Engineer: The surface this nanobody covers is a patch of helices on the target, greasy and aromatic in places and dotted with acidic side chains. The target is a reverse transcriptase zinc-binding domain-containing protein, possibly just one domain of it. Numbering runs sequentially along each chain.

Target sequence: MYPKMSPICWKCKKKEGTYYHMWWSCPEARKYWLKIKEWLQGITNEQLELEPELFQLGIFKKKYVKSTKYLLLYILTAARIAFAQCWKQPSIPSEKLIIQKVMSCAEMDTLTLSLKDKEASIFYKVWEQWYNWIERR

Starting nanobody: EVQLVESGGGVVQPGGSLRLSCAASGSKRPFIIPAWYRQAPGKQRELVALITYSGSTKSADSVKGRFTISRVNAKDTVYLQMNSLRPEDTALYYCYMFNLRNGRRYEYWGQGTLVTVSS

Here is the predicted structure of the unmutated complex.
Amino acid sequence: MYPKMSPICWKCKKKEGTYYHMWWSCPEARKYWLKIKEWLQGITNEQLELEPELFQLGIFKKKYVKSTKYLLLYILTAARIAFAQCWKQPSIPSEKLIIQKVMSCAEMDTLTLSLKDKEASIFYKVWEQWYNWIERR
Amino acid sequence: EVQLVESGGGVVQPGGSLRLSCAASGSKRPFIIPAWYRQAPGKQRELVALITYSGSTKSADSVKGRFTISRVNAKDTVYLQMNSLRPEDTALYYCYMFNLRNGRRYEYWGQGTLVTVSS
Repeated sequence: MYPKMSPICWKCKKKEGTYYHMWWSCPEARKYWLKIKEWLQGITNEQLELEPELFQLGIFKKKYVKSTKYLLLYILTAARIAFAQCWKQPSIPSEKLIIQKVMSCAEMDTLTLSLKDKEASIFYKVWEQWYNWIERR
Repeated sequence: EVQLVESGGGVVQPGGSLRLSCAASGSKRPFIIPAWYRQAPGKQRELVALITYSGSTKSADSVKGRFTISRVNAKDTVYLQMNSLRPEDTALYYCYMFNLRNGRRYEYWGQGTLVTVSS
């Protein structure tokens, strides 16, 4: 039985729990980010590559229309928050937790936005993609 | 099409309680920040309470501590538990929700359910 404070990764329990391993190279972390990639492809209808620059740092190597770019950033941010919340747990975040974090982002934007200017219009285009996907899943 | 149906209104004595419900039909899309509004005769419609998907709430100061909004996300149903009712709570209560479609905001209102607080 491994102690809870072992330097071994909390999720895979096979390798040292370095920062890079825990966030990216761990097989459990890879399962999580692959799921997020597949969700994003279904939401945006864009082809994405599983790259740490995009998923961890929000660095785009491809051009996207503004509404798609913002949506990718919001969802990836929510996904990182959910992952950090489960940091010391052997499991990756549940689908329910990820959806809750994304919904919180959408609703925070709604509560703070002025509905009279063009930024409100881009907000509707950004989040419409998410709500369309939620309806059909 | 999308329809909101309120229920639970009625006549109650001061200090009494009522539970309003609002059920959405015609859409499986979660509504963004569903809310209850009310309108007393000769007054403008005012927000009573709203609730987020995660369960965070905001209420008008006049009902704070007495009214509790809740939601059941799986059923697209929203409730308003009204306690310690006062005559000034007498109003037509409306369920409100919106969604996003074609880059636009679409708002939905119920027909209203009447709450009367009197001796």

What holds the two together at the start?

Analyst: All three binder loops take part. In CDR1, Arg29 pairs with the target's Glu135, Ile32 lies on Tyr131 and Ile33 reaches Glu107, Thr110 and Leu111. In CDR2, Thr52 and Tyr53 sit by Glu107. In CDR3, Leu100 nestles among Tyr124, Trp127, Glu128 and Tyr131, and Arg105 rests on Tyr124. These structures are models, and each outcome is a computed shift in binding, not one observed in the laboratory.

Engineer: The first step puts aspartate in place of Ile32, the CDR1 residue resting on the target's Tyr131. What happens?

Analyst: Predicted binding is weaker, so Ile32 stays. The model gives no reliable placement for Asp32, so its contacts can't be read. A likely reason is that a negative charge replaces a greasy side chain on a surface already rich in acid.

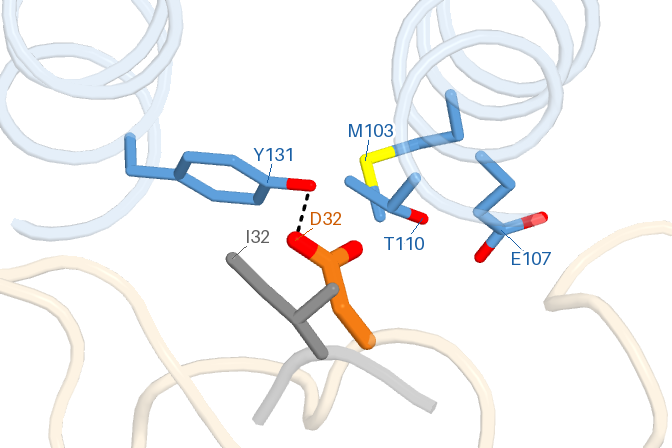
Aspartate in place of Ile32 on the binder, with the old side chain in gray, the new one in orange and the target's Met103, Glu107, Thr110 and Tyr131 in blue. The close-ups each come from a single predicted structure, whose polar contacts are dashed; the description keeps to bonds found in a majority of the models.

Engineer: Next come two substitutions together: glycine in place of Lys28, which only grazes the target's Glu135 from CDR1, and leucine in place of Arg105, which lies against Tyr124 from CDR3.

Analyst: The modelled interaction gets weaker, and neither is kept. No dependable new contacts emerge. Both changes remove positive charge facing an acidic surface, which may explain the loss, but the pair can't be split here.

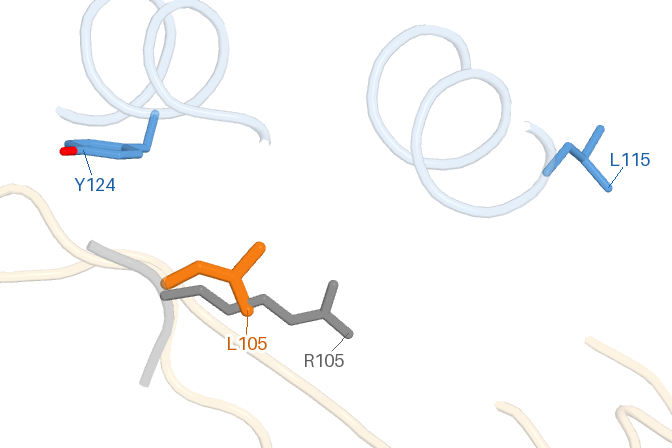
Leucine in place of the binder's Arg105, near the target's Leu115 and Tyr124.

Engineer: This step places tyrosine in place of Leu100 and tyrosine in place of Arg101, both in CDR3. Leu100 touches the target's Tyr124, Trp127, Glu128 and Tyr131; Arg101 skims Glu128.

Analyst: There is a predicted loss, and the starting design remains the running best. The new side chains have no trustworthy position. Two bulky rings may be hard to fit where leucine was snug, though which one matters is unknown.

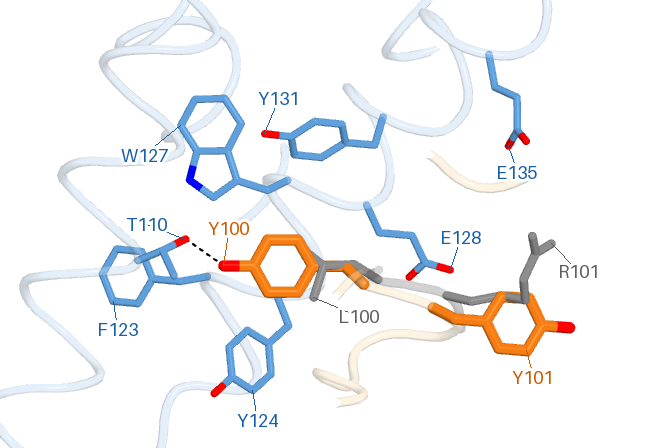
Tyrosines in place of the binder's Leu100 and Arg101, around the target's Thr110, Phe123, Tyr124, Trp127, Glu128, Tyr131 and Glu135.

Engineer: Now leucine in place of Thr52, a CDR2 residue that sits against the target's Glu107.

Analyst: Predicted binding is stronger, and Leu52 is carried forward. It still rests on Glu107, while the binder's Arg29 swaps its salt bridge from Glu135 to Glu128 and Ile33 leaves Thr110. The larger, greasier side chain probably buries more surface.

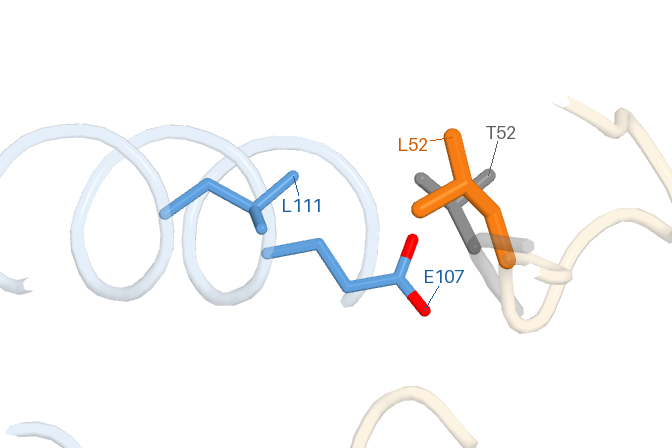
Leucine in place of the binder's Thr52, beside the target's Glu107 and Leu111.

Engineer: With Leu52 in place, the next step is valine in place of Leu100, which still touches the target's Tyr124, Trp127, Glu128 and Tyr131.

Analyst: That brings a predicted loss, and Leu100 stays. Val100 keeps Tyr124 and Glu128 but no longer reaches Trp127 or Tyr131, as expected of a shorter side chain. Arg29 returns to Glu135 and Ile33 to Thr110, without making up the difference.

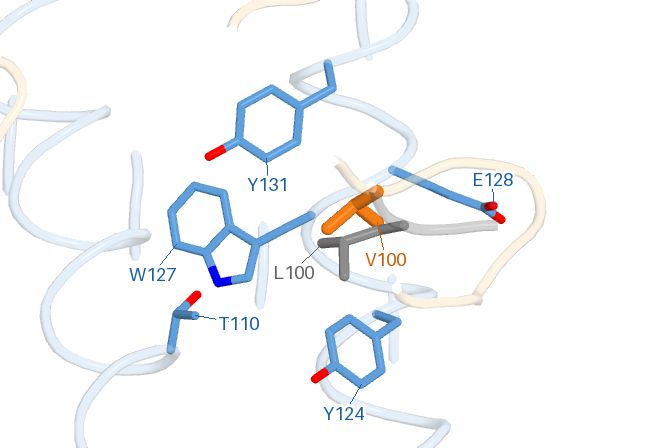
Valine in place of the binder's Leu100, among the target's Thr110, Tyr124, Trp127, Glu128 and Tyr131.

Engineer: Two more together: isoleucine in place of Phe31, a CDR1 residue with no steady contact, and threonine in place of Leu52, which lies on the target's Glu107.

Analyst: The modelled interaction gets much weaker, and both are dropped. The new contacts can't be read with confidence. Thr52 simply undoes the earlier gain, so the size of this drop hints that Ile31 also does harm, perhaps by removing an aromatic ring.

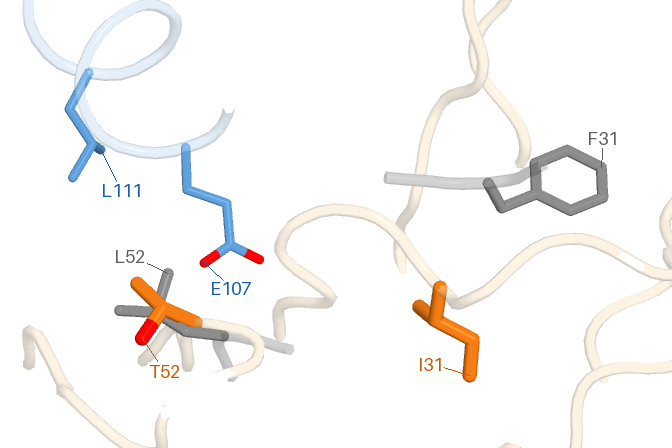
Threonine in place of the binder's Leu52 and isoleucine in place of Phe31, near the target's Glu107 and Leu111.

Engineer: What about isoleucine in place of Arg105? In the running best, this CDR3 arginine lies on the target's Ser114 and Tyr124.

Analyst: A large predicted loss follows, so Arg105 stays. Ile105 has no dependable placement. This substitution stands alone, so the cost belongs to position 105, where a shorter side chain without charge probably can't replace arginine.

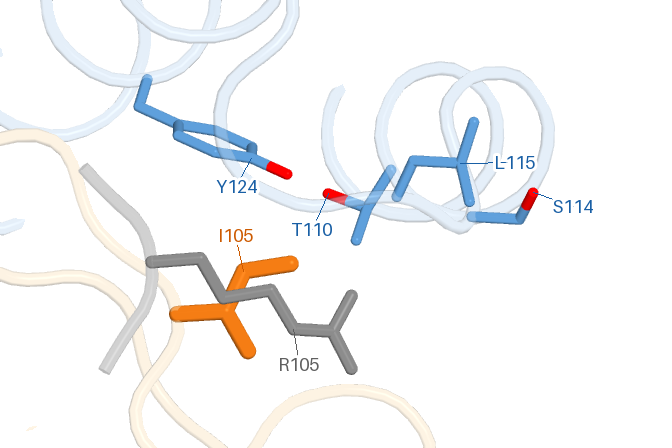
Isoleucine in place of the binder's Arg105, near the target's Thr110, Ser114, Leu115 and Tyr124.

Engineer: The next step combines serine in place of Arg104, which just brushes the target's Tyr124, with lysine in place of Arg105, which covers Ser114 and Tyr124.

Analyst: Predicted binding is far weaker, and the running best is unchanged. Again the new positions are uncertain. Lys105 keeps the positive charge, so charge alone may not be enough there, but the loss of Arg104 could equally be to blame.

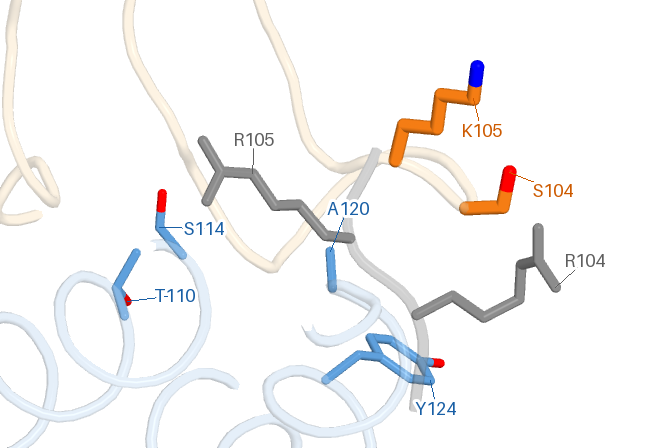
Lysine in place of the binder's Arg105 and serine in place of Arg104, near the target's Thr110, Ser114, Ala120 and Tyr124.

Engineer: Here glutamine goes in place of Lys58, a CDR2 residue with no steady contact, and asparagine in place of Arg101, which skims the target's Glu128 from CDR3.

Analyst: A predicted gain, and both join Leu52 in the running best. Yet Gln58 still touches nothing steadily and Asn101 still only skims Glu128. The contacts don't explain the improvement, nor show which substitution brings it.

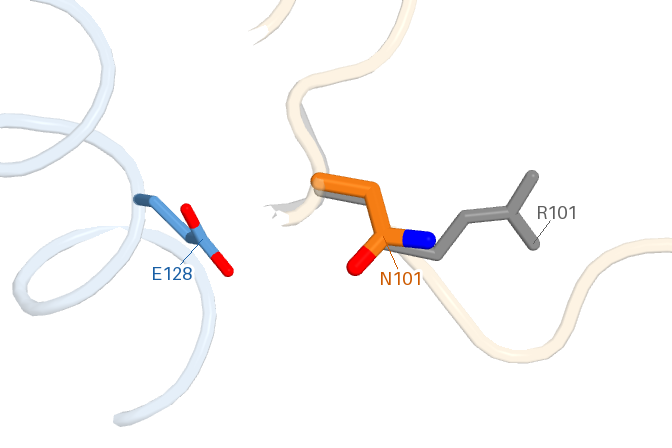
Asparagine in place of the binder's Arg101, beside the target's Glu128.

Engineer: The following step tries valine in place of Leu100 again, now with serine in place of Asn101. Leu100 spans the target's Tyr124, Trp127, Glu128 and Tyr131, and Asn101 lightly meets Glu128.

Analyst: The modelled interaction becomes much weaker, and neither is kept. Val100 again misses Trp127 and Tyr131, while Ser101 touches Glu128 as lightly as before. The shorter valine probably accounts for part of the loss; serine's share is unresolved.

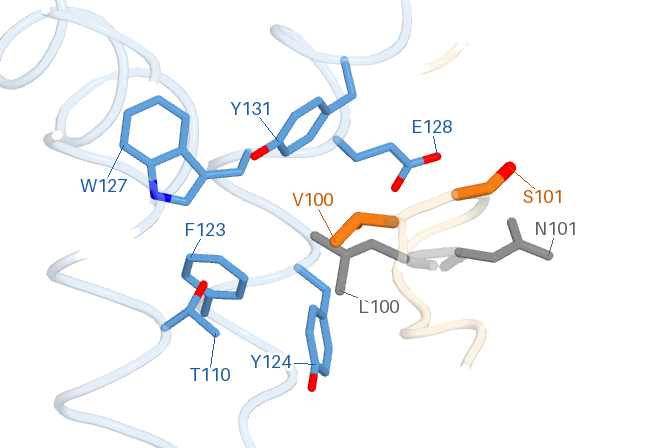
Valine in place of the binder's Leu100 and serine in place of Asn101, among the target's Thr110, Phe123, Tyr124, Trp127, Glu128 and Tyr131.

Engineer: Now arginine in place of Pro34, at the end of CDR1, with no steady contact to the target.

Analyst: Predicted binding is stronger, and Arg34 is carried forward. It makes no steady contact either. Instead, the binder's Tyr53 gains the target's Tyr131 and Ile134 and a hydrogen bond to Glu135, while Arg29 loses its salt bridge with Glu128. Any benefit looks indirect, and the contacts don't say how it arises.

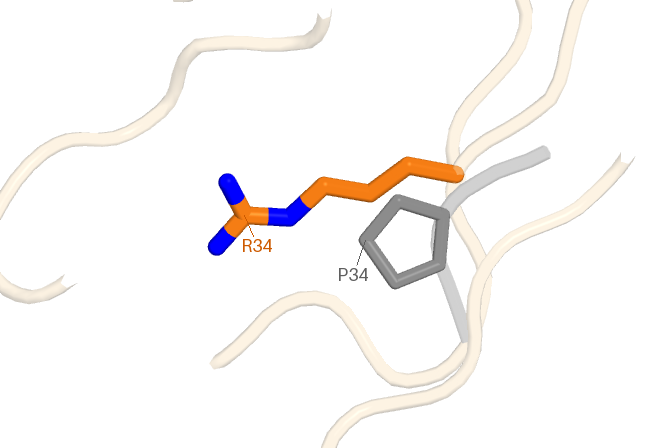
Arginine in place of the binder's Pro34, with no target residue close enough to be drawn.

Engineer: Position 52 returns, with asparagine in place of Leu52, which covers the target's Glu107.

Analyst: There is a large predicted loss, and Leu52 stays. Asn52 does gain a hydrogen bond to Glu107, but the binder shifts, and CDR3 gives up Phe98 on Ser114, a backbone bond from Gly103 to Ser121 and the Arg104 salt bridge with Glu119. One polar contact probably doesn't repay the lost greasy cover.

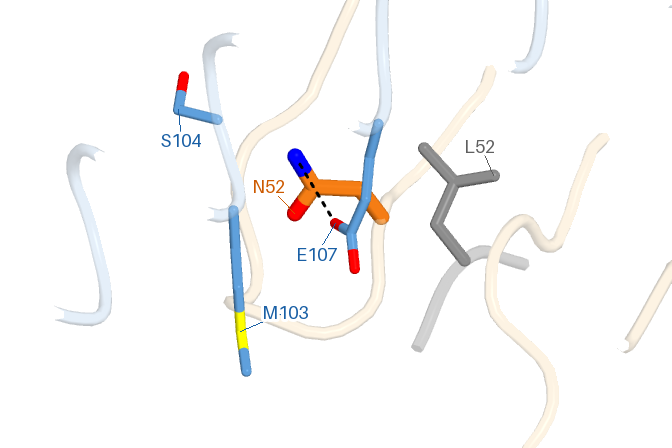
Asparagine in place of the binder's Leu52, near the target's Met103, Ser104 and Glu107.

Engineer: This step pairs tryptophan in place of Ile32, which rests on the target's Tyr131, with aspartate in place of Ser56, a CDR2 residue just grazing Glu107.

Analyst: Predicted binding is weaker, and both are set aside. Trp32 still covers Tyr131 and adds Glu135, but Asp56 brings a negative charge close to Glu107. That repulsion is a plausible cause, though the tryptophan isn't cleared.

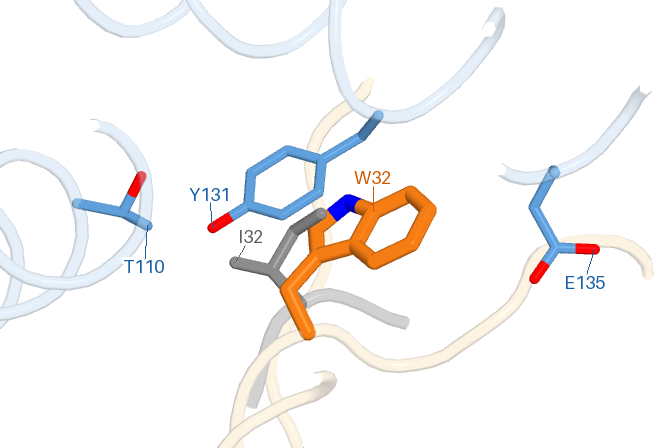
Tryptophan in place of the binder's Ile32, near the target's Thr110, Tyr131 and Glu135.

Engineer: Next is lysine in place of Leu50, at the start of CDR2, which only skims the target's Leu111.

Analyst: The modelled interaction gets far weaker, so Leu50 stays. Lys50 forms a salt bridge with Glu135 and a hydrogen bond to Asn132, but the whole binder docks differently. A charge in this greasy spot probably disfavors the original arrangement, and the new bonds don't compensate.

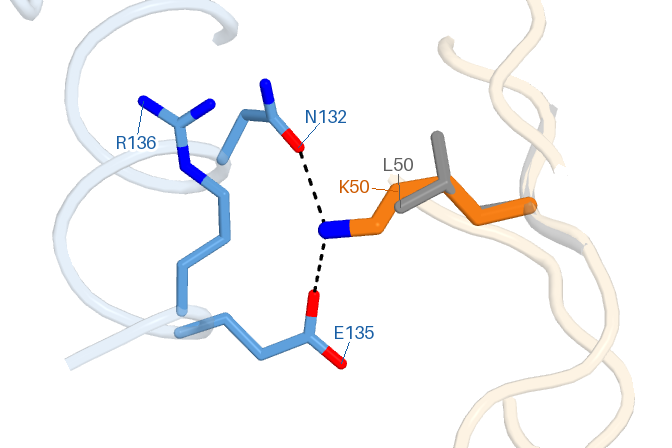
Lysine in place of the binder's Leu50, with the old binder laid onto the new pose, near the target's Asn132, Glu135 and Arg136.

Engineer: Two together again: arginine in place of Leu52, on the target's Glu107, and leucine in place of Asn102. That CDR3 asparagine hydrogen-bonds to Lys125, and its backbone bonds to Glu128.

Analyst: A large predicted loss, and neither is kept. The new contacts are too uncertain to read. Leu102 can't offer the side-chain hydrogen bond to Lys125, which may contribute, but Arg52 changes at the same time.

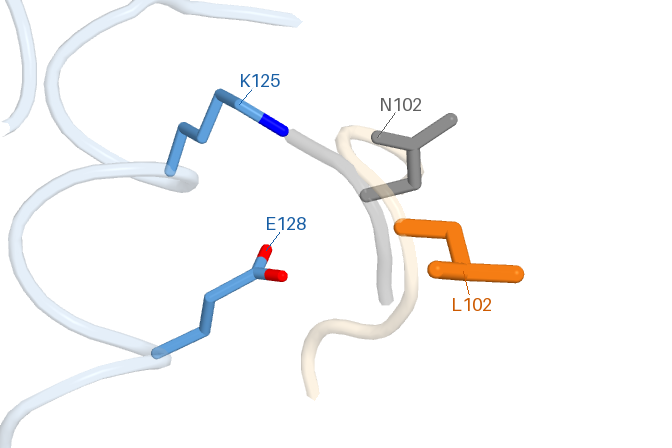
Leucine in place of the binder's Asn102, laid onto the earlier design's pose, near the target's Lys125 and Glu128.

Engineer: This step sets threonine in place of Leu52, on the target's Glu107, and phenylalanine in place of Tyr53. Tyr53 covers Met103, Tyr131 and Ile134, and hydrogen-bonds to Glu135 and, through its backbone, to Glu107.

Analyst: Predicted binding is much weaker, and the running best holds. Thr52 gains a hydrogen bond to Glu107. Phe53 keeps its greasy contacts but loses both hydrogen bonds; without a hydroxyl, it can't make the one to Glu135. Both changes may contribute.

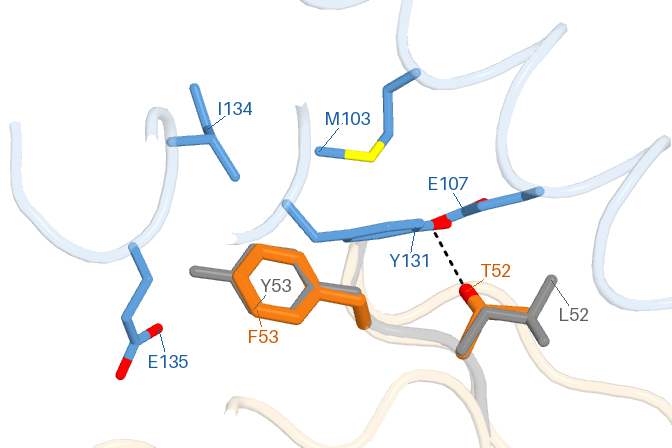
Phenylalanine in place of the binder's Tyr53 and threonine in place of Leu52, near the target's Met103, Glu107, Tyr131, Ile134 and Glu135.

Engineer: And arginine in place of Leu52 by itself, over the target's Glu107?

Analyst: Still a predicted loss, though not a large one, and Leu52 stays. Arg52 touches Glu107 without forming a salt bridge, while Tyr53 loses its backbone bond to Glu107 and Arg104 its salt bridge with Glu119. Opposite charge doesn't seem to replace greasy cover. The heavier loss alongside Leu102 suggests that Asn102 matters too.

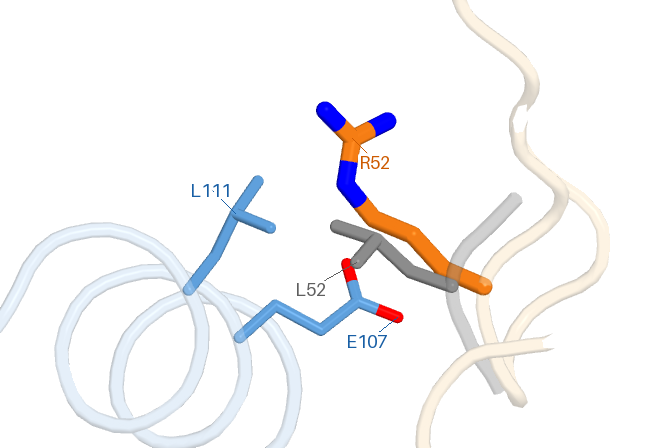
Arginine in place of the binder's Leu52, near the target's Glu107 and Leu111.

Engineer: Which design comes out best overall?

Analyst: The one carrying Arg34, Leu52, Gln58 and Asn101. Its predicted binding is far stronger than the starting design's.

Best design: EVQLVESGGGVVQPGGSLRLSCAASGSKRPFIIRAWYRQAPGKQRELVALILYSGSTQSADSVKGRFTISRVNAKDTVYLQMNSLRPEDTALYYCYMFNLNNGRRYEYWGQGTLVTVSS

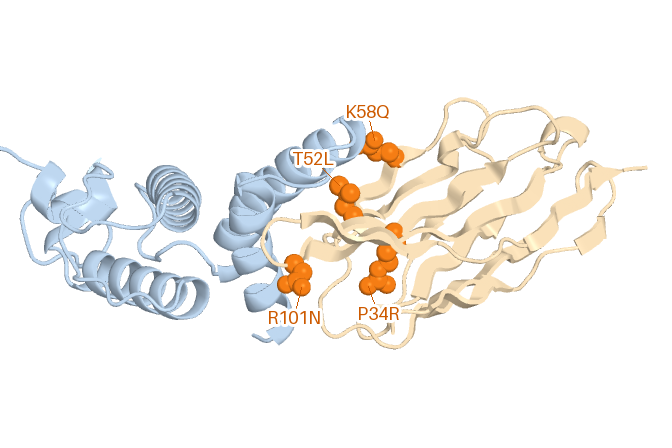
The whole final complex, with the target in pale blue, the binder in pale orange and the side chains that differ from the start as orange spheres.

Engineer: So what does this target want from a binder?

Analyst: The predictions favor a greasy side chain at 52, over Glu107: leucine beats threonine, asparagine and arginine. At 100 they favor leucine, long enough to lie among the aromatics around Tyr124; valine falls short, and tyrosine fails in a pair. Ile32 suits Tyr131 better than aspartate does, while tryptophan is tested only beside Asp56.

Arginine is favored at 105, where it finally reaches Asp117 as well as Tyr124. Isoleucine alone is costly there; leucine and lysine do badly only in pairs. Tyr53 and Asn102 look worth keeping for their hydrogen bonds, though neither is tested alone. Leu50 should stay uncharged.

Away from the main contacts, Arg34 helps by itself, while Gln58 and Asn101 help as a pair, for reasons the contacts leave open. What to avoid is added negative charge near Glu107 and Glu135, and trading a well-fitted greasy side chain for a single new polar bond.